Client: The target is a DUF1161 domain-containing protein from Pseudomonas: MIVAGNALAAPKACEDLKAEIEAKIQAQGVTSYTLEIISAEEAKSQDPAMIVGSCNFGRMKIIYQKNDR

The starting antibody Fv is: VH: EVQLVESGGGLVQPGGSLRLSCAASGFILILLLIHWVRQAPGKGLEWVASILAFGNEISYADSVKGRFTISADTSKNTAYLQMNSLRAEDTAVYYCARGGGYDYDGPISQTMHYWGQGTLVTVSS VL: DIQMTQSPSSLSASVGDRVTITCRASQSIYDDLAWYQQKPGKAPKLLIYSADNLQSGVPSRFSGSRSGTDFTLTISSLQPEDFATYYCQQALETPATFGQGTKVEIK

In silico complex, binder last:
């Protein structure tokens, strides 16, 4: 189920990086998490510890959060 | 919360070997740059080695190349520093530290955002 | 390799003083400089990253600035808990390199 977000599709490099990261998370047995591509501007309001990747020439960040459900 | 816990330090004779461990919690270790930094008694900080297992990126200080090997074990969320052919000048507290994640377009920042408590390695006759 | 020259190597100051520590890179590192605080027997703690960004939880009396290859850490009003050794580090490339440290002592 692939749906373009808020009128902005993430660059292919970001989706590829996210997919690789997600595979590693799942291989670790982590089952409850979120992994999102967000703008660098939006990332400023996030805990820097959550940033696990950067793409689109630094304009996008990949944010990991382990959920507690 | 991000935590790094070093272990494996101790007293060893010159020419000996030790393996240090850096156990990570609160993040997936292989996704982030992991550094080993040492501090000899009364001295400053010296970078030793780094690994980003996700990107297959490994680097060593010239002073340890060929003697030390950094690695990561995904199943244990742990990084290691295998230290061989130890010398008196390797005596130090060894810290592991967490850096940034993979950067698709540029160099990975070497800033060390989180540090463990350190483990002491003493190389003495 | 990029060398980091830090000054002074030590200083004494009173509570309330403004303290300035400088660090010079041997070549351009853009804004890729970090400042660390280390108290005796403890691990270093990140204060400033990317030259002038405060790490989460660091008091606002700490600030960083850059002019070319010269970088400054400022403590606007020294507190008793700021008694420590401070290190700069270039974060552009490996080998990661640190300044030799500045020991701040309370007068």
């Amino acid at each position: 189920m692939i749906v373009a977000g808020n009128a902005l599709a993430a660059p292919k490099a970001c989706e590829d990086l996210k997919a690789e990261i997600e595979a590693k998370i799942q291989a670790q047995g982590v089952t409850s998490y979120t992994l999102e591509i967000i703008s660098a501007e939006e990332a400023k309001s996030q805990d820097p510890a959550m940033i696990v990747g950067s793409c689109n020439f630094g304009r996008m960040k990949i944010i990991y959060q382990k959920n507690d459900r | 919360e991000v935590q790094l816990v070093e272990s494996g330090g101790g007293l060893v004779q010159p020419g000996g070997s030790l393996r240090l461990s850096c156990a990570a919690s609160g993040f997936i270790l292989i996704l982030l740059l992991i550094h080993w930094v040492r501090q000899a008694p009364g001295k400053g900080l010296e970078w030793v080695a780094s690994i980003l297992a996700f990107g297959n990126e490994i680097s060593y200080a010239d002073s340890v190349k060929g003697r030390f090997t950094i690695s990561a074990d995904t199943s244990k969320n742990t990084a290691y520093l295998q230290m061989n052919s130890l010398r008196a000048e390797d005596t130090a507290v060894y810290y592991c530290a967490r850096g940034g994640g993979y950067d698709y377009d540029g160099p990975i920042s070497q800033t060390m955002h989180y540090w463990g408590q350190g483990t002491l390695v003493t190389v003495s006759s | 390799d990029i060398q980091m020259t830090q000054s002074p190597s030590s200083l004494s100051a009173s509570v309330g003083d403004r303290v300035t520590i400088t660090c010079r890179a041997s070549q351009s590192i853009y804004d890729d400089l970090a400042w660390y605080q280390q108290k005796p027997g403890k691990a270093p703690k990140l204060l400033i990253y990317s030259a002038d960004n405060l790490q989460s939880g660091v008091p606002s009396r700490f600030s960083g600035s850059r002019s070319g290859t010269d970088f400054t850490l400022t403590i606007s009003s020294l507190q008793p808990e700021d008694f420590a050794t401070y290190y700069c580090q270039q974060a552009l490339e490996t080998p990661a390199t640190f300044g030799q440290g500045t020991k701040v002592e309370i007068k």

Consultant: Every structure here is a model, and every binding outcome is a prediction drawn from those models, not a measurement.

Client: Numbering the heavy chain (HC) and light chain (LC) sequentially, what does HC L32W+R98Y+Y102T+Y104T do?

Consultant: Predicted affinity is much lower, and no reliable binding pose emerges. In the parent, HC L32 rests on target V52, and HC R98 hydrogen-bonds to the backbone of target A49. In CDR-H3, HC Y102 and Y104 pair their backbones with strand residue S54 of the target, while their rings cover its L17, A13 and C55. The blame cannot be divided among these mutations.

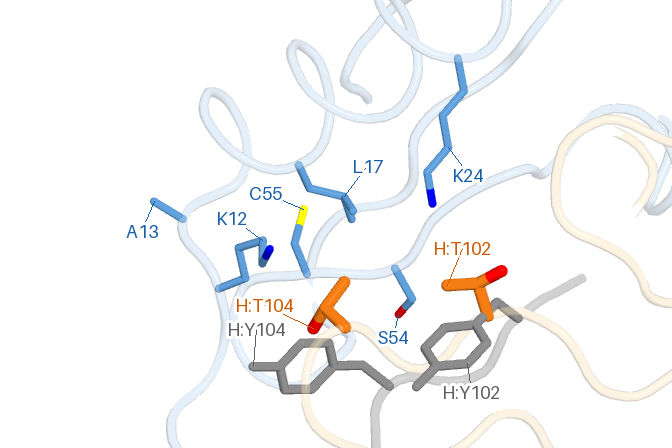
HC Y104T and Y102T near target A13, L17, S54 and C55, with old side chains gray, new ones orange and target residues blue. Throughout, dashed lines are the polar contacts of just the one model drawn; the text follows the consensus of the predictions, so the two can differ.

Client: What about HC Y102D alone?

Consultant: The calculation strongly disfavors it, again without a dependable pose. The tyrosine lies against target L17, and a short, charged aspartate is probably a poor partner for that greasy side chain.

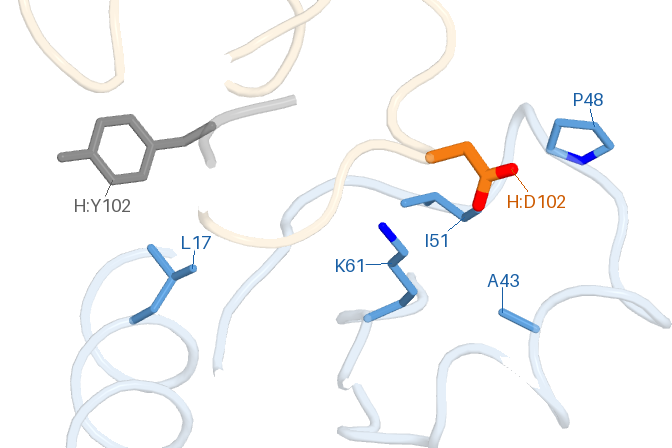
HC Y102D, overlaid on the parent's pose, with target L17, P48 and I51.

Client: And HC Y104V?

Consultant: This is expected to help, so it becomes the parent. Valine keeps the backbone bond to target S54 and the contact with C55, while trading A13 for L17. A compact, beta-branched residue may suit this strand-like pairing.

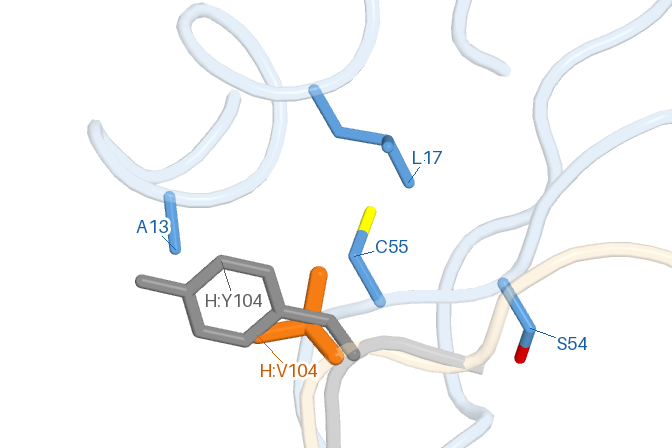
HC Y104V with target A13, L17, S54 and C55.

Client: How does HC I28V+R98Y+G101A+V104Y fare?

Consultant: Predicted affinity falls sharply. In CDR-H1, HC V28 keeps target Y64 but loses I25 and Q28, and HC Y98 cannot reproduce the arginine's bond to target A49. HC A101 gains packing on target V52 and HC Y104 reaches A13, but HC L31 and F54 give up some helix contacts. The step also undoes the favored valine, so several causes are plausible.

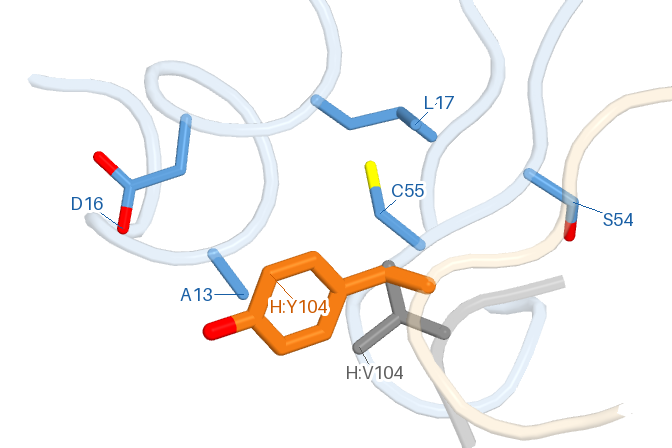
HC V104Y with target A13, L17, S54 and C55.

Client: What happens with HC V104I?

Consultant: It is expected to hurt. Isoleucine retains target S54 and C55 but touches A13 instead of L17. It is beta-branched too, so valine's advantage probably involves size and exact fit.

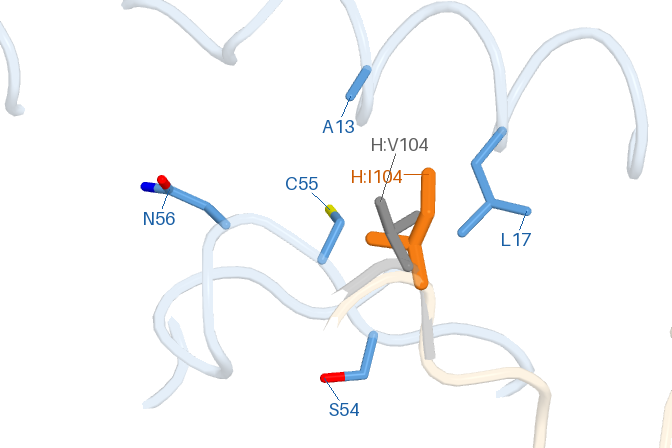
HC V104I with target A13, L17, S54 and C55.

Client: And HC G101P, in CDR-H3?

Consultant: The calculation favors it, and it carries forward. Glycine only grazes target V52 and G53, whereas proline sits against both and I51, and may stiffen the loop. HC D103 gains a hydrogen bond to target S54, although HC L32 loses its packing on V52.

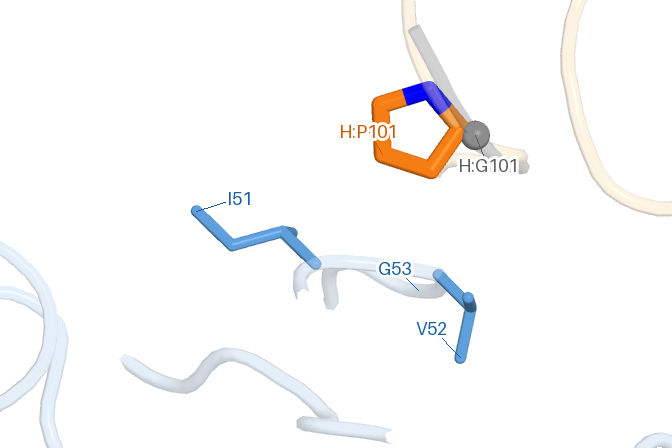
HC G101P with target I51, V52 and G53.

Client: What comes of HC I28L+I30V+A53P+G55R?

Consultant: Predicted affinity is higher, making this the parent. HC L28 keeps target I25, Q28 and Y64, while HC V30 meets target K24 more lightly than isoleucine does. In CDR-H2, HC P53 makes no lasting contact, but HC R55 forms a new salt bridge with E20 on the target helix. That charge pair is a plausible contributor, though it is not isolated.

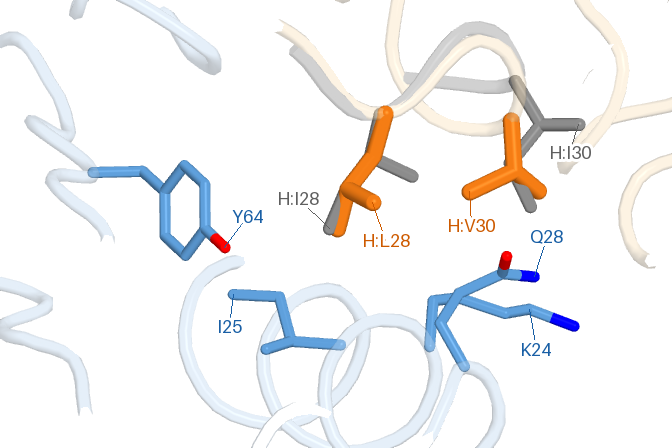
HC I28L and I30V with target K24, I25, Q28 and Y64.

Client: How about HC R98V+D105I?

Consultant: This is expected to hurt badly. HC R98 bonds to the backbone of target A49, and HC D105 to that of N56 and F57. Hydrocarbon side chains can do neither. HC I105 meets target L17 instead and the pose moves, suggesting that these polar links help hold the binder in register.

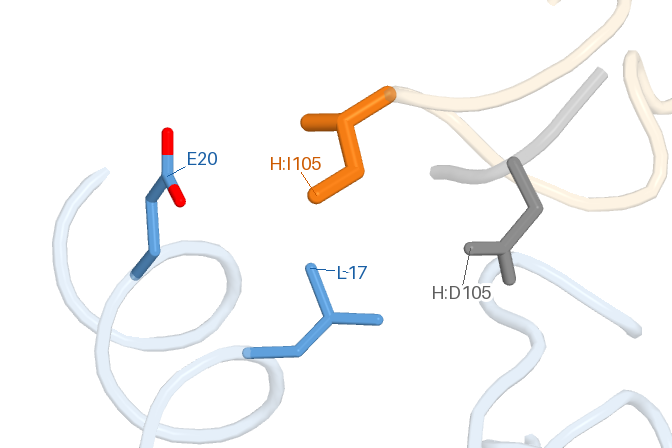
HC D105I with target L17 and E20, the parent binder overlaid on the new pose.

Client: And HC D105F by itself?

Consultant: Predicted affinity is lower. The ring lies against target A10, A13, N56 and F57, but the hydrogen bonds disappear. Broader packing apparently cannot replace a carboxylate accepting bonds from the loop's backbone.

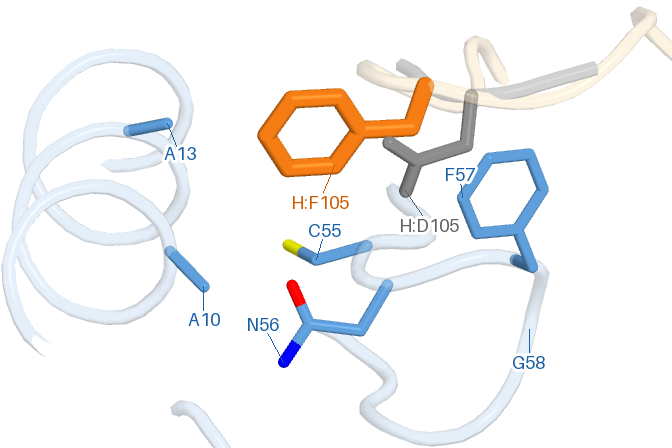
HC D105F with target A10, A13, N56 and F57.

Client: What does HC H113Q do?

Consultant: The prediction hardly moves, so the parent stays. This CDR-H3 histidine has no stable contact, and glutamine merely brushes target P48.

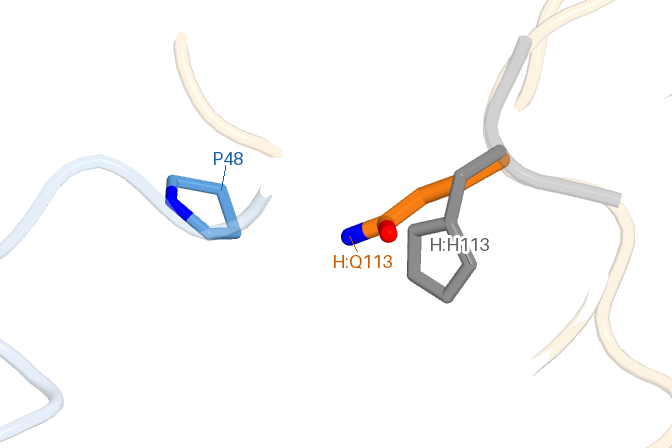
HC H113Q with target P48.

Client: And LC D31N, in CDR-L1?

Consultant: It is neutral in the calculation and is not kept. Neither residue engages the target, so the charge probably matters little here.

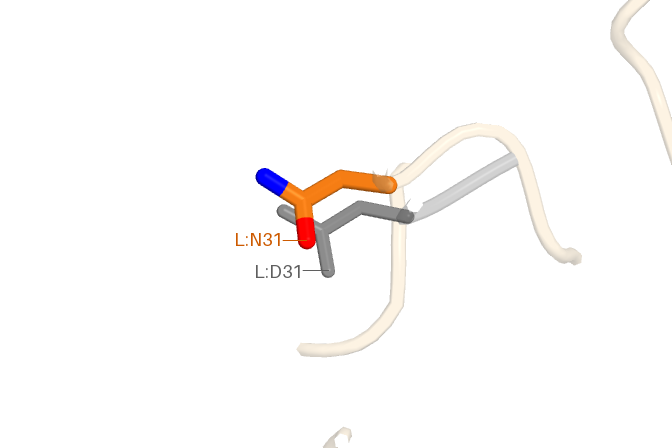
LC D31N, with no target residue near enough to be drawn.

Client: What about HC V30W+F54Y+Y102T+D103E?

Consultant: Predicted affinity is about the same, and the parent stands. HC W30 spreads over target K24, I25 and Q28, while HC Y54 exchanges target L17 for I21. HC E103 still bonds to target S54, and HC T102 preserves both the L17 contact and the backbone pairing. Gains and losses may cancel, but HC position 102 can evidently do without a ring in this setting.

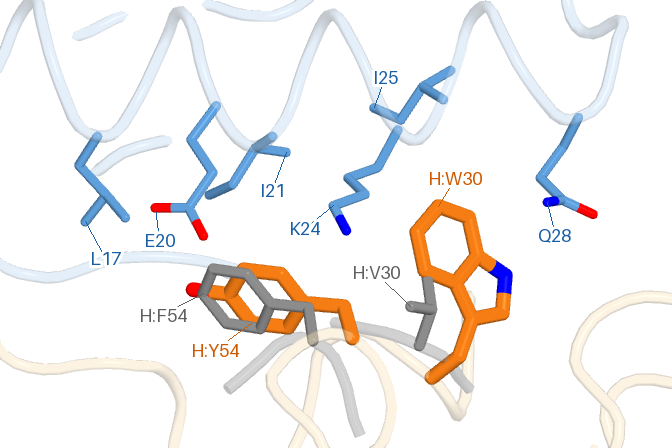
HC F54Y and V30W with target L17, E20, I21, K24, I25 and Q28.

Client: How does HC R98G+D105G turn out?

Consultant: It is heavily disfavored by the calculation. The bonds to target A49, N56 and F57 vanish, the binder shifts, and packing on target L17 and I21 is lost. Since glycine adds no bulk, the likely problem is missing anchors, perhaps along with a floppier loop.

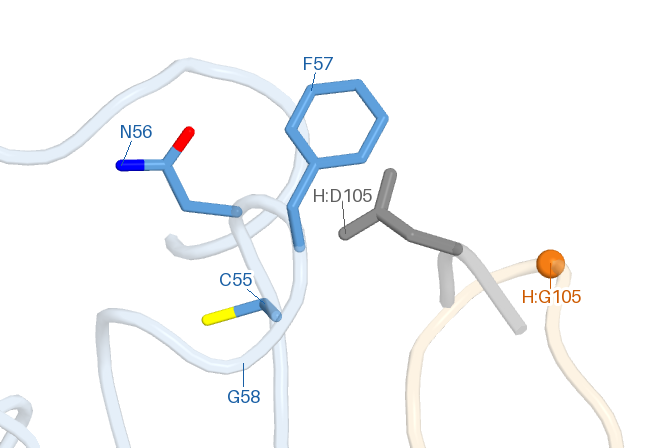
HC D105G with target C55, N56, F57 and G58.

Client: And HC L52F with LC Q55F?

Consultant: The pair is expected to help and joins the parent. In CDR-L2, LC F55 settles against target P48, which glutamine only skims, and aromatic rings often pack well with proline. HC position 52 makes no persistent contact before or after, though an indirect contribution remains possible.

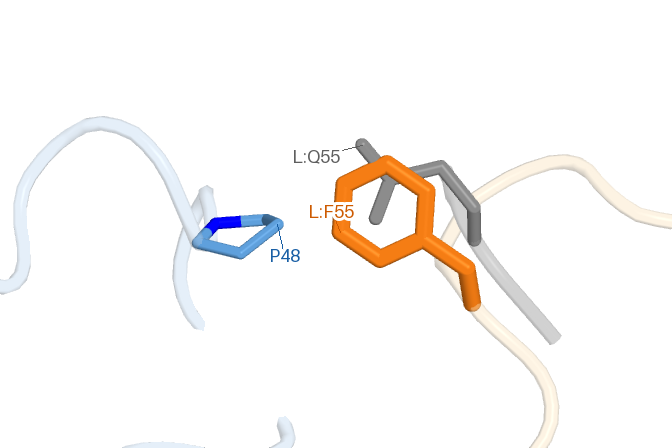
LC Q55F with target P48.

Client: What does the reversion HC P101G do?

Consultant: Predicted affinity is essentially unchanged, and proline stays. Glycine gives up the packing on target I51 through G53, while HC L32 regains V52. That same trade accompanies proline's earlier gain, so the contacts do not explain the difference. Its benefit seems to depend on the background.

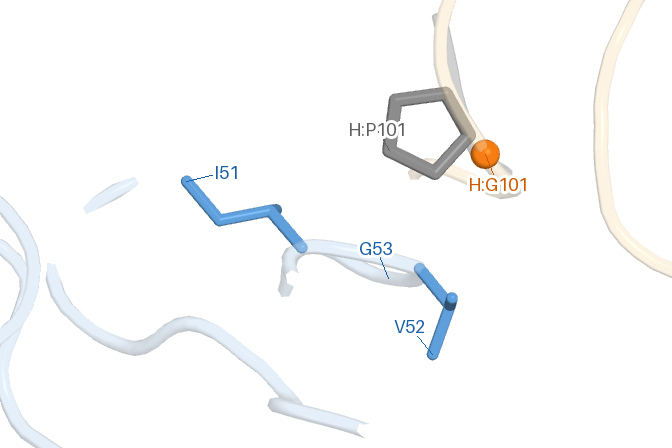
HC P101G with target I51, V52 and G53.

Client: What about HC L32V+R55W+P101Y with LC S56R?

Consultant: The calculation shows no clear preference, so the parent remains. HC V32 drops a faint contact, and HC W55 loses the salt bridge to target E20. Meanwhile, HC Y101 extends along the target strand to S54, HC Y102 bonds to target E20, and LC R56 adds a salt bridge to target D47 while keeping P48. These may offset the losses.

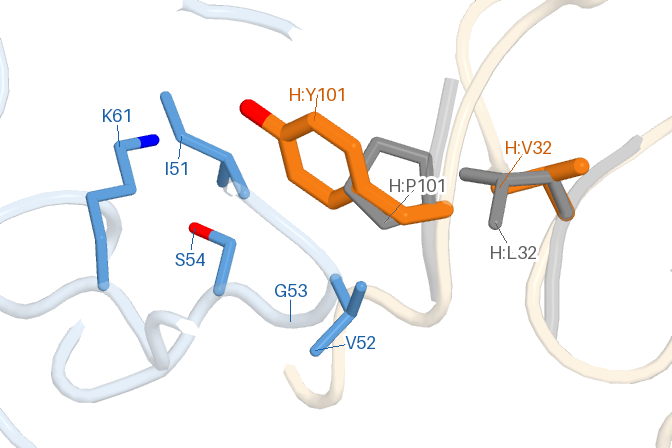
HC P101Y and L32V with target I51, V52, G53 and S54.

Client: And HC P101V+D103Q?

Consultant: This is expected to make little difference and is not adopted. HC V101 covers target I51, V52 and G53 as proline does, and HC Q103 rests on target S54 like the aspartate. Neither the ring nor the charge appears essential.

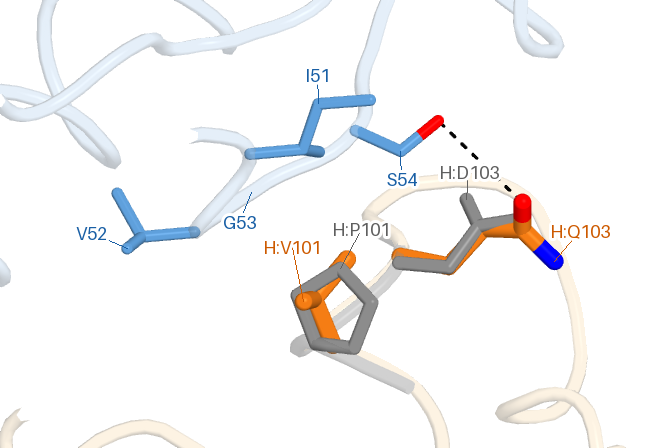
HC P101V and D103Q with target I51, V52, G53 and S54.

Client: Which design is best overall?

Consultant: The one carrying HC I28L+I30V+L52F+A53P+G55R+G101P+Y104V and LC Q55F. Its predicted affinity is far higher than the starting design's, and its interface is modeled with confidence.

Its sequence is: VH: EVQLVESGGGLVQPGGSLRLSCAASGFLLVLLLIHWVRQAPGKGLEWVASIFPFRNEISYADSVKGRFTISADTSKNTAYLQMNSLRAEDTAVYYCARGGPYDVDGPISQTMHYWGQGTLVTVSS VL: DIQMTQSPSSLSASVGDRVTITCRASQSIYDDLAWYQQKPGKAPKLLIYSADNLFSGVPSRFSGSRSGTDFTLTISSLQPEDFATYYCQQALETPATFGQGTKVEIK

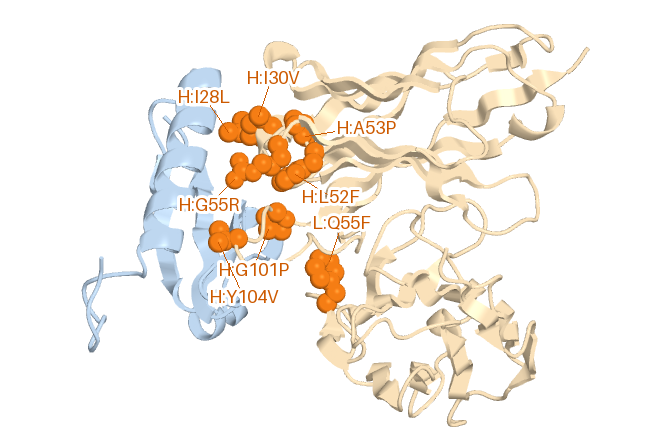
The final complex, with the target pale blue, the binder pale orange and side chains that differ from the start as orange spheres.

Client: So what does this target want from a binder?

Consultant: The predictions favor a CDR-H3 that pairs its backbone with target S54, with polar anchors on either side. Those are HC D105, bonding to the backbone of target N56 and F57, and HC R98, joined by HC Y114 at target A49. Every step replacing that arginine is strongly disfavored, although none changes it alone. Between the anchors, HC position 104 prefers valine to tyrosine or isoleucine, and HC position 102 suits an uncharged side chain against target L17. HC positions 101 and 103 are more forgiving.

The favored design also covers the target helix from L17 to Q28 with hydrophobic HC L28, V30, L31 and F54. At the edges, HC R55 pairs with target E20 and LC F55 lies on target P48, though both arrive with other mutations. The predictions argue against aspartate at HC position 102, extra bulk at HC position 104, and trading the anchors' hydrogen bonds for hydrophobic packing or glycine.